Scientist: How does a small protein grip a site made mostly of beta strands, where backbone groups need hydrogen-bond partners and greasy side chains need cover? The target is Immunity protein 50 of a polymorphic toxin system, from the Rhizobium/Agrobacterium group.

Target sequence: MGNYFQQKTDGHSPCDQTCFVQMTDITFDSENVSLEMGFLELDPNDQRSTRWSVRLGIKHSTGCFSYLATDVWFDTDMWDKFRIDLSSKEPKILKLLDMSEYFRFVIERTATCFEITIQLHEPIISQGTIRLEAHLKSDLDGPFLRNLGDAFGACPKFW

Starting minibinder, 83 residues: KKKIKIIILEDLEGRQFEFHVNGDGDAEIVFKITDKDGNEIFKFKIPLDEPSVYEVTLRDPKTNKELEIKIEYTPDKDAKKKK

Structure prediction before any mutation:
């Protein structure tokens, strides 16, 4: 399925730091979006903060966007709400936000299309803030949300 | 320590237009253009002492799919005072 050229040579990538241990509990790949997430830990002190690895890609015929992080923290209630919303037909806006709201993955559906917005907010100590926004608008793809919901549904619940 | 890699554009000739954002220690924003054979054509580091904005819009003429990317860098106003 995921046959792609990946050279394990000179140009090392941050995503290759844990070459054998990065288990993915959510794997989703579509024409325009790829998402891989792996559960890493549940905070033993509060039992509500979860740490995940996240690889998110937006794919387009003329370009792509990639995001990789290994320290994204989600509140279990935020996670559970997003999974429930993926199964529901009623919410027009679905949001997956980390606890700092530095990672925002938002899906908005309309009658004729859906729009995906990714907002990344990275403070750089003593220097400033990088803000990135990527916005994908595509024709309505009926199976997209169902397939994404299936990917989240197949993930074990670790809390 | 999060790292954000951004691959923004690959044209029909296979050239890649990349933004690299590195938040480890010495933060930097690097814009890079690489040809289809992997050769670096162009590279520059975006200054961190001034605000900057980069916007790219890619449209697929066949499908009307549109990808918009905006990167903003906003320096801390107080960063200069802490020296």
């Amino acid at each position: 399925m995921g046959n792609y050229f990946q050279q394990k040579t000179d140009g090392h990538s941050p995503c290759d730091q844990t070459c054998f241990v990065q288990m993915t509990d959510i794997t989703f790949d579509s024409e325009n979006v790829s998402l891989e997430m792996g559960f890493l830990e549940l905070d033993p002190n509060d039992q509500r903060s979860t740490r995940w690895s996240v690889r998110l890609g937006i794919k387009h015929s003329t370009g792509c966007f990639s995001y990789l992080a290994t320290d994204v923290w989600f509140d279990t209630d935020m996670w559970d709400k997003f999974r429930i919303d993926l199964s529901s037909k009623e919410p027009k806006i679905l949001k997956l936000l980390d606890m700092s709201e530095y990672f925002r993955f938002v899906i908005e559906r309309t009658a004729t299309c859906f729009e995906i917005t990714i907002q990344l907010h990275e403070p750089i100590i003593s220097q400033g803030t990088i803000r990135l926004e990527a916005h994908l608008k595509s024709d309505l793809d009926g199976p997209f949300l169902r397939n994404l919901g299936d990917a989240f549904g197949a993930c074990p619940k670790f809390w | 320590k999060k790292k954000i890699k951004i691959i923004i554009l690959e044209d029909l000739e296979g050239r890649q237009f990349e933004f690299h954002v590195n938040g480890d220690g010495d933060a930097e924003i690097v814009f890079k253009i690489t040809d289809k054979d992997g050769n670096e054509i162009f590279k520059f580091k975006i200054p961190l002492d001034e605000p900057s904005v980069y916007e790219v819009t890619l449209r697929d003429p066949k499908t009307n799919k549109e990808l918009e990317i905006k990167i903003e860098y906003t320096p801390d106003k107080d960063a200069k005072k802490k020296k």

Colleague: Every structure and binding outcome here is computed, not measured. Initially, binder strand 6 pairs with the backbone of target residues 129 to 137, while strand 1 lies by target Cys64. Each step mutates the incumbent, the best design so far.

Scientist: Which way does affinity move with p.Ile7Asp?

Colleague: Sharply downward, in the prediction. Binder Ile7, in strand 1, rests against target Cys64; with aspartate, no reliable pose emerges. Putting a charge into a nonpolar contact is probably costly.

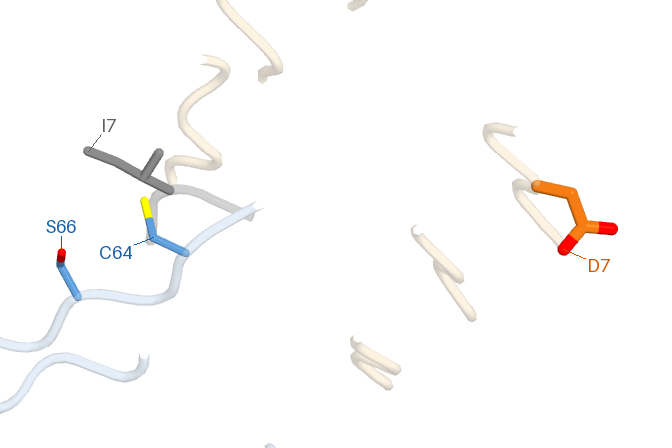
The p.Ile7Asp variant overlaid on the earlier pose near target Cys64 and Ser66, with the old side chain gray, the new orange and target residues blue. In every panel, a dashed line is a polar contact in that particular model; the description keeps to bonds found in a majority of the models.

Scientist: Is p.Lys3Arg neutral for binding?

Colleague: Yes, it is predicted to be about neutral, so Lys3 stays. This strand 1 lysine only grazes target Leu68 and Ala69. Arginine keeps the charge and pairs its backbone with Leu68, but other backbone bonds come and go, apparently cancelling out.

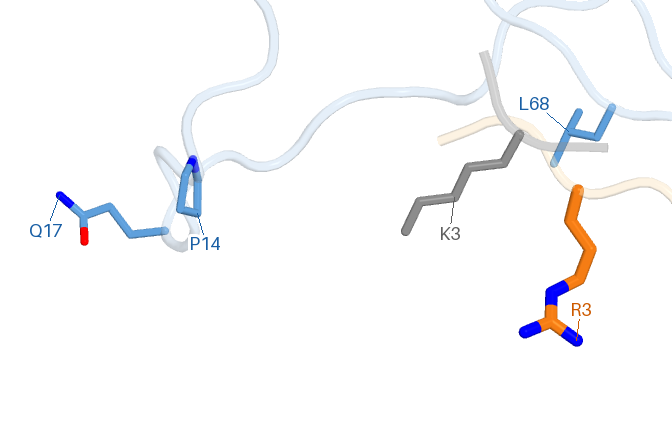
The p.Lys3Arg mutation near target Pro14, Gln17 and Leu68.

Scientist: What happens with p.Asp60Tyr?

Colleague: Predicted binding weakens. Binder Asp60, in strand 5, hydrogen-bonds to target Ser61, whereas the tyrosine variant cannot be placed with confidence. A bulky ring may be a poor substitute for that compact acceptor.

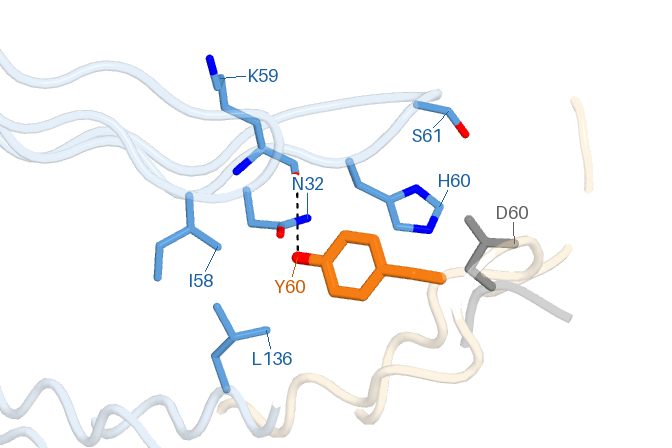
The p.Asp60Tyr mutation near target Lys59, His60 and Ser61.

Scientist: Do p.Lys3Val, p.Ile7Val and p.Tyr73Leu together make a poorer binder?

Colleague: Yes, a much poorer one by prediction, with no dependable pose. Besides altering strand 1, they remove binder Tyr73, which lies against target Gly128 and Thr129 and hydrogen-bonds to the Gln127 backbone. Leucine's side chain cannot make such a bond, though any of the three could be responsible.

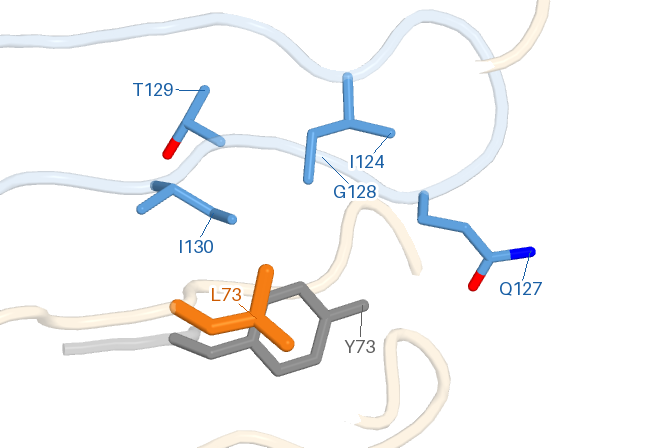
The p.Tyr73Leu mutation near target Gln127, Gly128 and Thr129.

Scientist: Is the p.Lys70Asn variant a stronger binder?

Colleague: No, it is modelled as weaker, and its placement is uncertain. Binder Lys70, in strand 6, pairs with target Glu133 through the backbone, which asparagine could also do. Its lower strand propensity or the lost positive charge may matter.

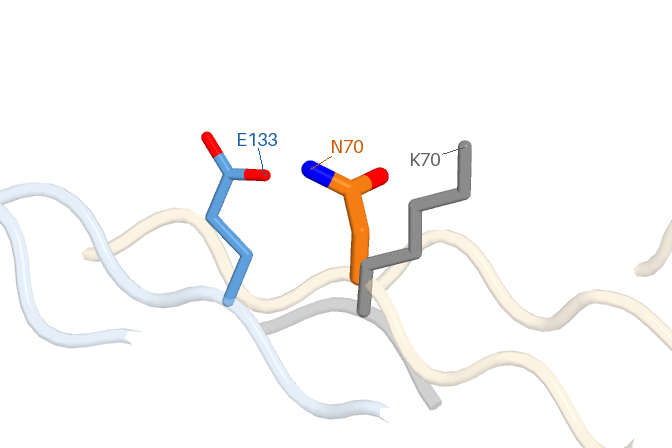
The p.Lys70Asn mutation beside target Glu133.

Scientist: Where does p.Ile69Arg take the affinity?

Colleague: Far down, as computed. Binder Ile69, in strand 6, lightly brushes target Phe65, Glu133 and Ala134, and arginine leaves no trustworthy pose. A long, charged side chain probably fits badly beside the nonpolar phenylalanine and alanine.

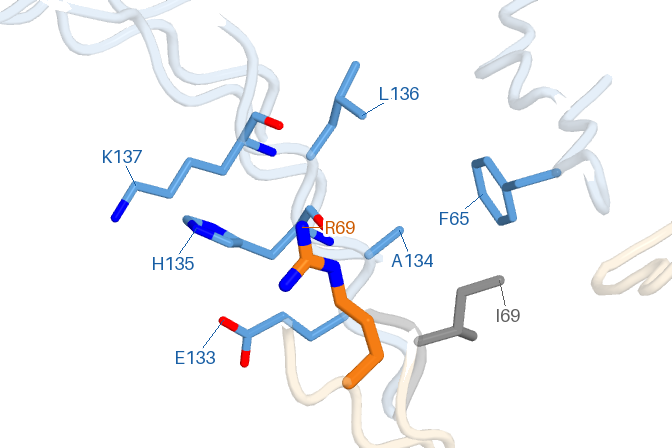
The p.Ile69Arg variant overlaid on the earlier pose near target Phe65, Glu133 and Ala134.

Scientist: Is combining p.Ile29Tyr, p.Leu67His and p.Glu72Trp neutral?

Colleague: No, it is predicted to be very detrimental, with no settled pose. Binder Ile29 touches target Ile130, binder Leu67 nestles among target Ile58, His60 and Leu136, and binder Glu72 forms a salt bridge with target Arg131. Aliphatic contacts and a charge pair change together, so the causes are inseparable.

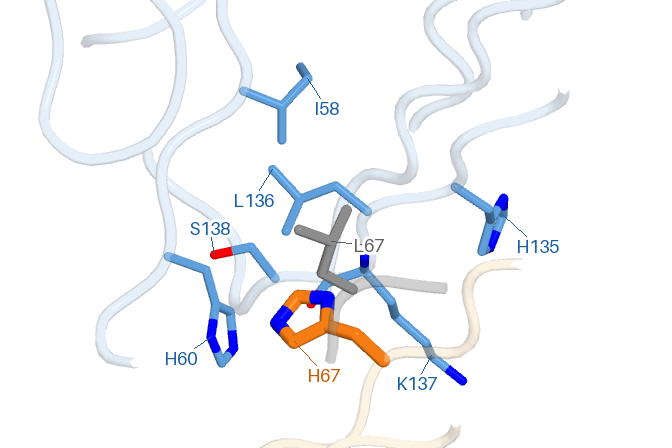
The p.Leu67His mutation overlaid on the earlier pose near target Ile58, His60 and Leu136.

Scientist: What happens with p.Lys70Arg, p.Tyr73Gln and p.Thr74Ala?

Colleague: Modelled binding gets much weaker, and the pose is unresolved. All sit in strand 6, where binder Lys70 and Thr74 pair with target Glu133 and Thr129. Losing the Tyr73 ring or the strand-favoring threonine could loosen that pairing, but neither is tested alone.

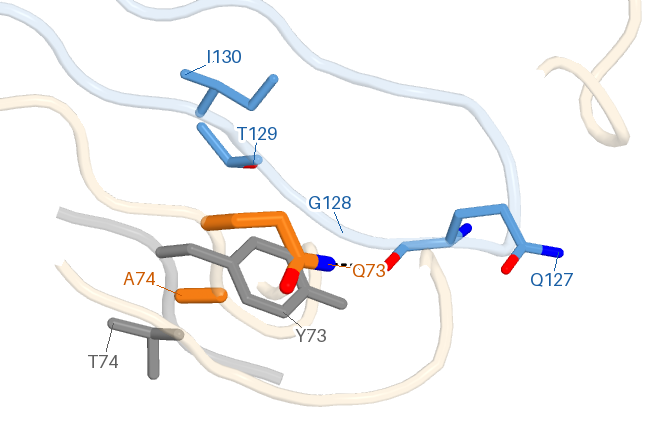
The p.Tyr73Gln and p.Thr74Ala mutations near target Gln127, Gly128, Thr129 and Ile130.

Scientist: Is p.Leu48Ser a poorer binder than the incumbent?

Colleague: Yes, it is expected to be poorer. Binder Leu48 reaches from a loop to target Gln127; the serine variant has no reliable placement. Serine is probably too small and polar to cover that surface.

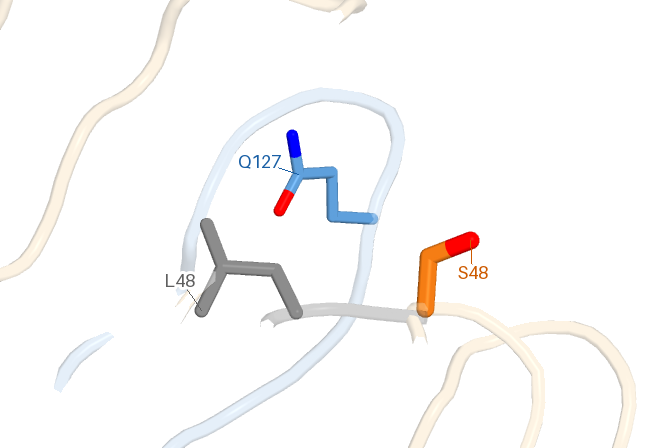
The p.Leu48Ser mutation beside target Gln127.

Scientist: Is p.Leu48Phe a stronger binder?

Colleague: Yes, it is predicted to be stronger and becomes the incumbent. The contact moves from target Gln127 to Ile124, giving the ring a nonpolar partner. Serine, leucine and phenylalanine together suggest that this position rewards hydrophobic bulk.

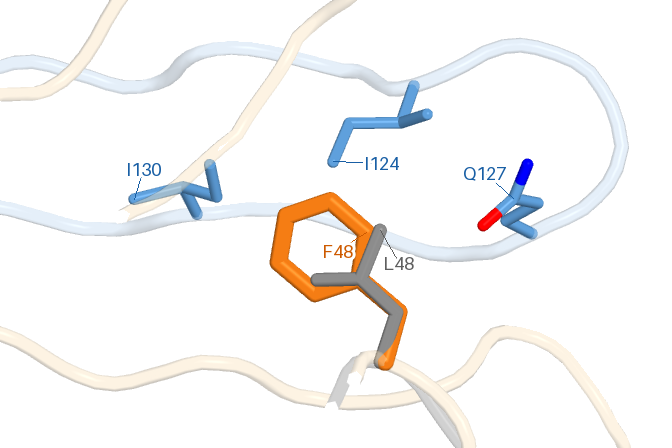
The p.Leu48Phe mutation near target Ile124, Gln127 and Ile130.

Scientist: Which way does affinity go with p.Lys5Arg, p.Val21Ala and p.Phe48Leu?

Colleague: Steeply down in the prediction, without a credible pose. Binder Lys5 only skims target Ser66, but binder Val21 and Phe48 cover target Ile130 and Ile124. Restoring leucine undoes the previous gain, and shrinking valine may remove further hydrophobic cover.

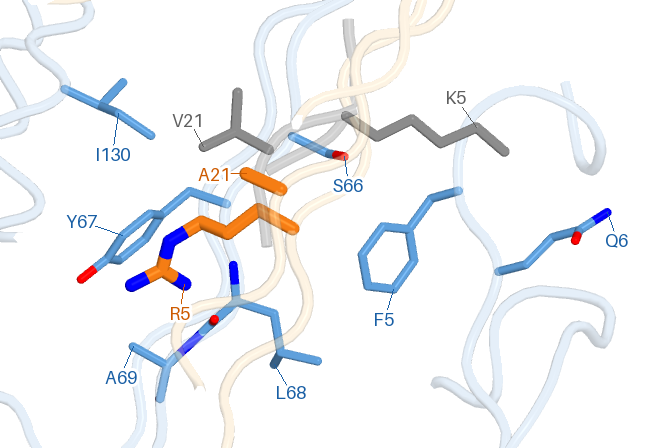
The p.Lys5Arg and p.Val21Ala mutations overlaid on the earlier pose near target Ser66, Tyr67 and Ile130.

Scientist: Is p.Lys65Tyr neutral?

Colleague: No, the computed loss is large. Binder Lys65, in strand 6, forms a salt bridge with target Glu31 and a hydrogen bond to Asn32. Tyrosine gives up both, lying against target Asn32, His60 and Leu136 and bonding to the Lys59 backbone. Binder Leu67 loses contact with Leu136, so the ring may be crowding it out.

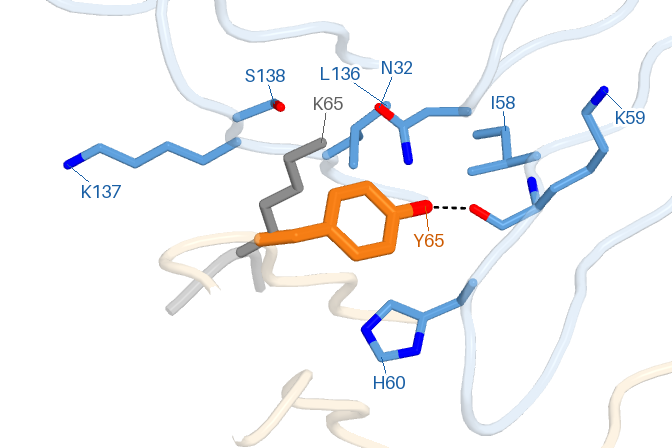
The p.Lys65Tyr mutation near target Asn32, Lys59, His60 and Leu136.

Scientist: What does p.Ala27Pro do to binding?

Colleague: It improves the predicted binding and is carried forward. Alanine in this binder loop scarcely reaches target Ile124, while proline sits against it. Binder Ile4 and Val21 also gain contact with target Leu132. Proline plausibly adds nonpolar surface while stiffening the loop.

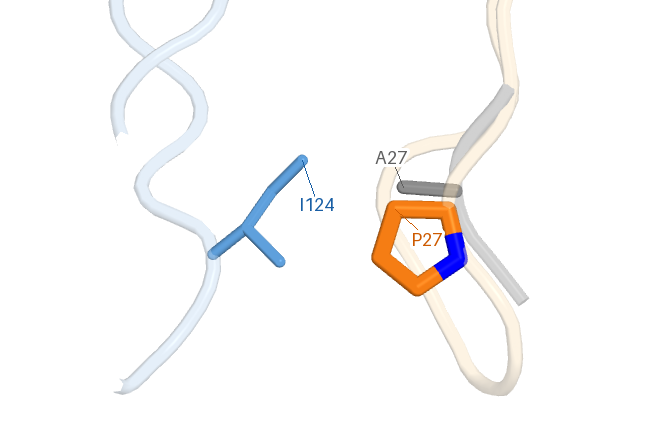
The p.Ala27Pro mutation beside target Ile124.

Scientist: Do p.Leu9Asp, p.Lys65Glu and p.Ile71Leu give a poorer binder?

Colleague: No, a far better one by prediction, and all three are kept. Binder position 9 loses its faint touch on target Thr62. Binder Leu71 covers target Ile130 as well as Leu132. Binder Glu65 hydrogen-bonds to target Asn32 and Ser138, although the salt bridge to Glu31 becomes a meeting of like charges. The pose also shifts: strand 1 loses contacts with target residues 67 to 69, while binder Gln16, in strand 2, engages target Ser61, Thr62 and Gly63. That rearrangement may explain the gain, but no single mutation can be credited.

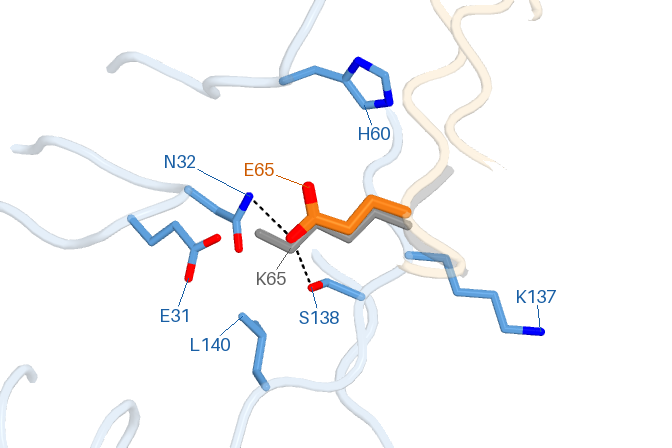
The p.Lys65Glu mutation near target Glu31, Asn32, His60 and Ser138.

Scientist: Is p.Arg59Lys stronger?

Colleague: No, it is predicted to bind about as well, so Arg59 remains. Either residue at this strand 5 position is positively charged and makes only glancing contact with target His60.

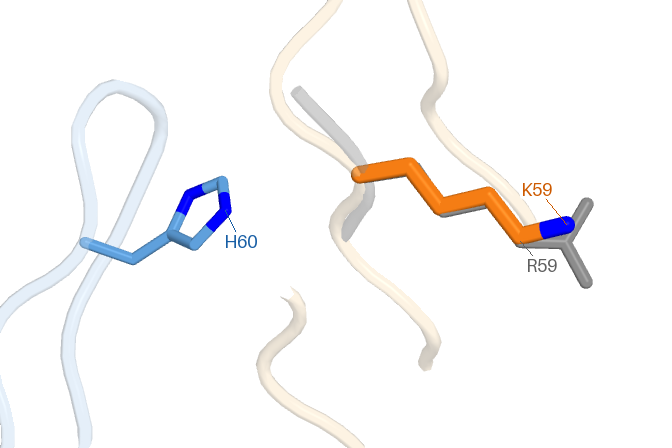
The p.Arg59Lys mutation beside target His60.

Scientist: How does affinity move with p.Leu12Ile, p.Glu66Asn and p.Asp76Glu?

Colleague: Strongly downward in the model, with no convincing pose. Binder Leu12 touches target Thr62, while binder Glu66 and Asp76 make backbone bonds to target Lys137 and Gln127. The substitutes could in principle keep these contacts, so the contacts leave the loss unexplained.

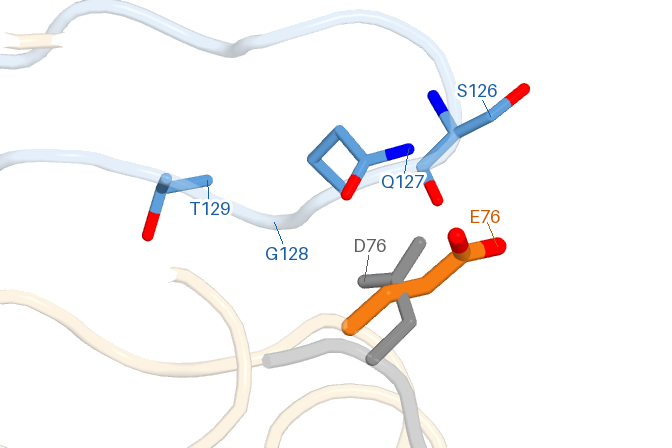
The p.Asp76Glu mutation near target Ser126, Gln127 and Gly128.

Scientist: Are p.Leu58Phe, p.Glu65Arg and p.Glu66Trp neutral together?

Colleague: No, predicted binding is far worse. Binder Phe58 adds contact with target Thr62 but loses leucine's hydrogen bond involving His60. Binder Arg65 forms a salt bridge with target Glu31 but drops the bonds to Asn32 and Ser138. Binder Trp66 keeps the backbone pairing and leans on target His135 and Lys137. Farther off, binder Asp26 releases target Ile124 and Ile125. The added bulk may unsettle the fit, though the blame cannot be divided.

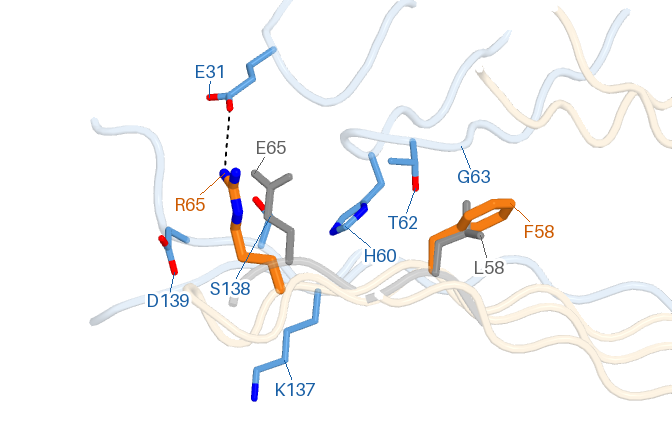
The p.Glu65Arg and p.Leu58Phe mutations near target Glu31, His60, Thr62 and Ser138.

Scientist: Which design comes out best?

Colleague: The one carrying p.Leu9Asp, p.Ala27Pro, p.Leu48Phe, p.Lys65Glu and p.Ile71Leu. It is predicted to bind far better than the start, with a confidently modelled interface.

Final sequence: KKKIKIIIDEDLEGRQFEFHVNGDGDPEIVFKITDKDGNEIFKFKIPFDEPSVYEVTLRDPKTNEELEIKLEYTPDKDAKKKK

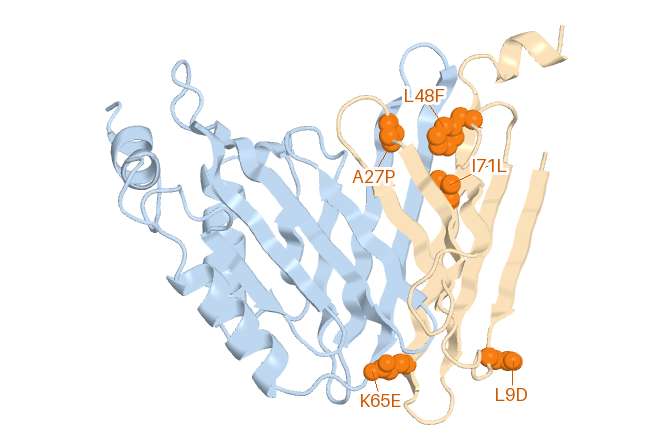
The final complex, with the target pale blue, the binder pale orange and side chains that differ from the start as orange spheres.

Scientist: So what does this target want from a binder?

Colleague: The predictions favor backbone pairing along two target strands: binder strand 6 against target residues 129 to 137, and binder Phe17, Phe19 and Val21 against target residues 62 to 68. They favor hydrophobic cover, with binder Pro27 and Phe48 on target Ile124 and Ile130, and aliphatic side chains at binder 67, 69 and 71 over target Leu136, Phe65 and Leu132. Binder Asp60 and Glu65 supply hydrogen bonds at one end, and Tyr73 at the other, though the evidence for Glu65, Leu67, Leu71 and Tyr73 comes from combined mutations.

They disfavor serine at binder 48, tyrosine at 60 or 65, arginine at 69, asparagine at 70 and, in the starting pose, aspartate at 7. A salt bridge to target Glu31 appears dispensable, so the fit of the whole interface seems to matter more than that one charge pair.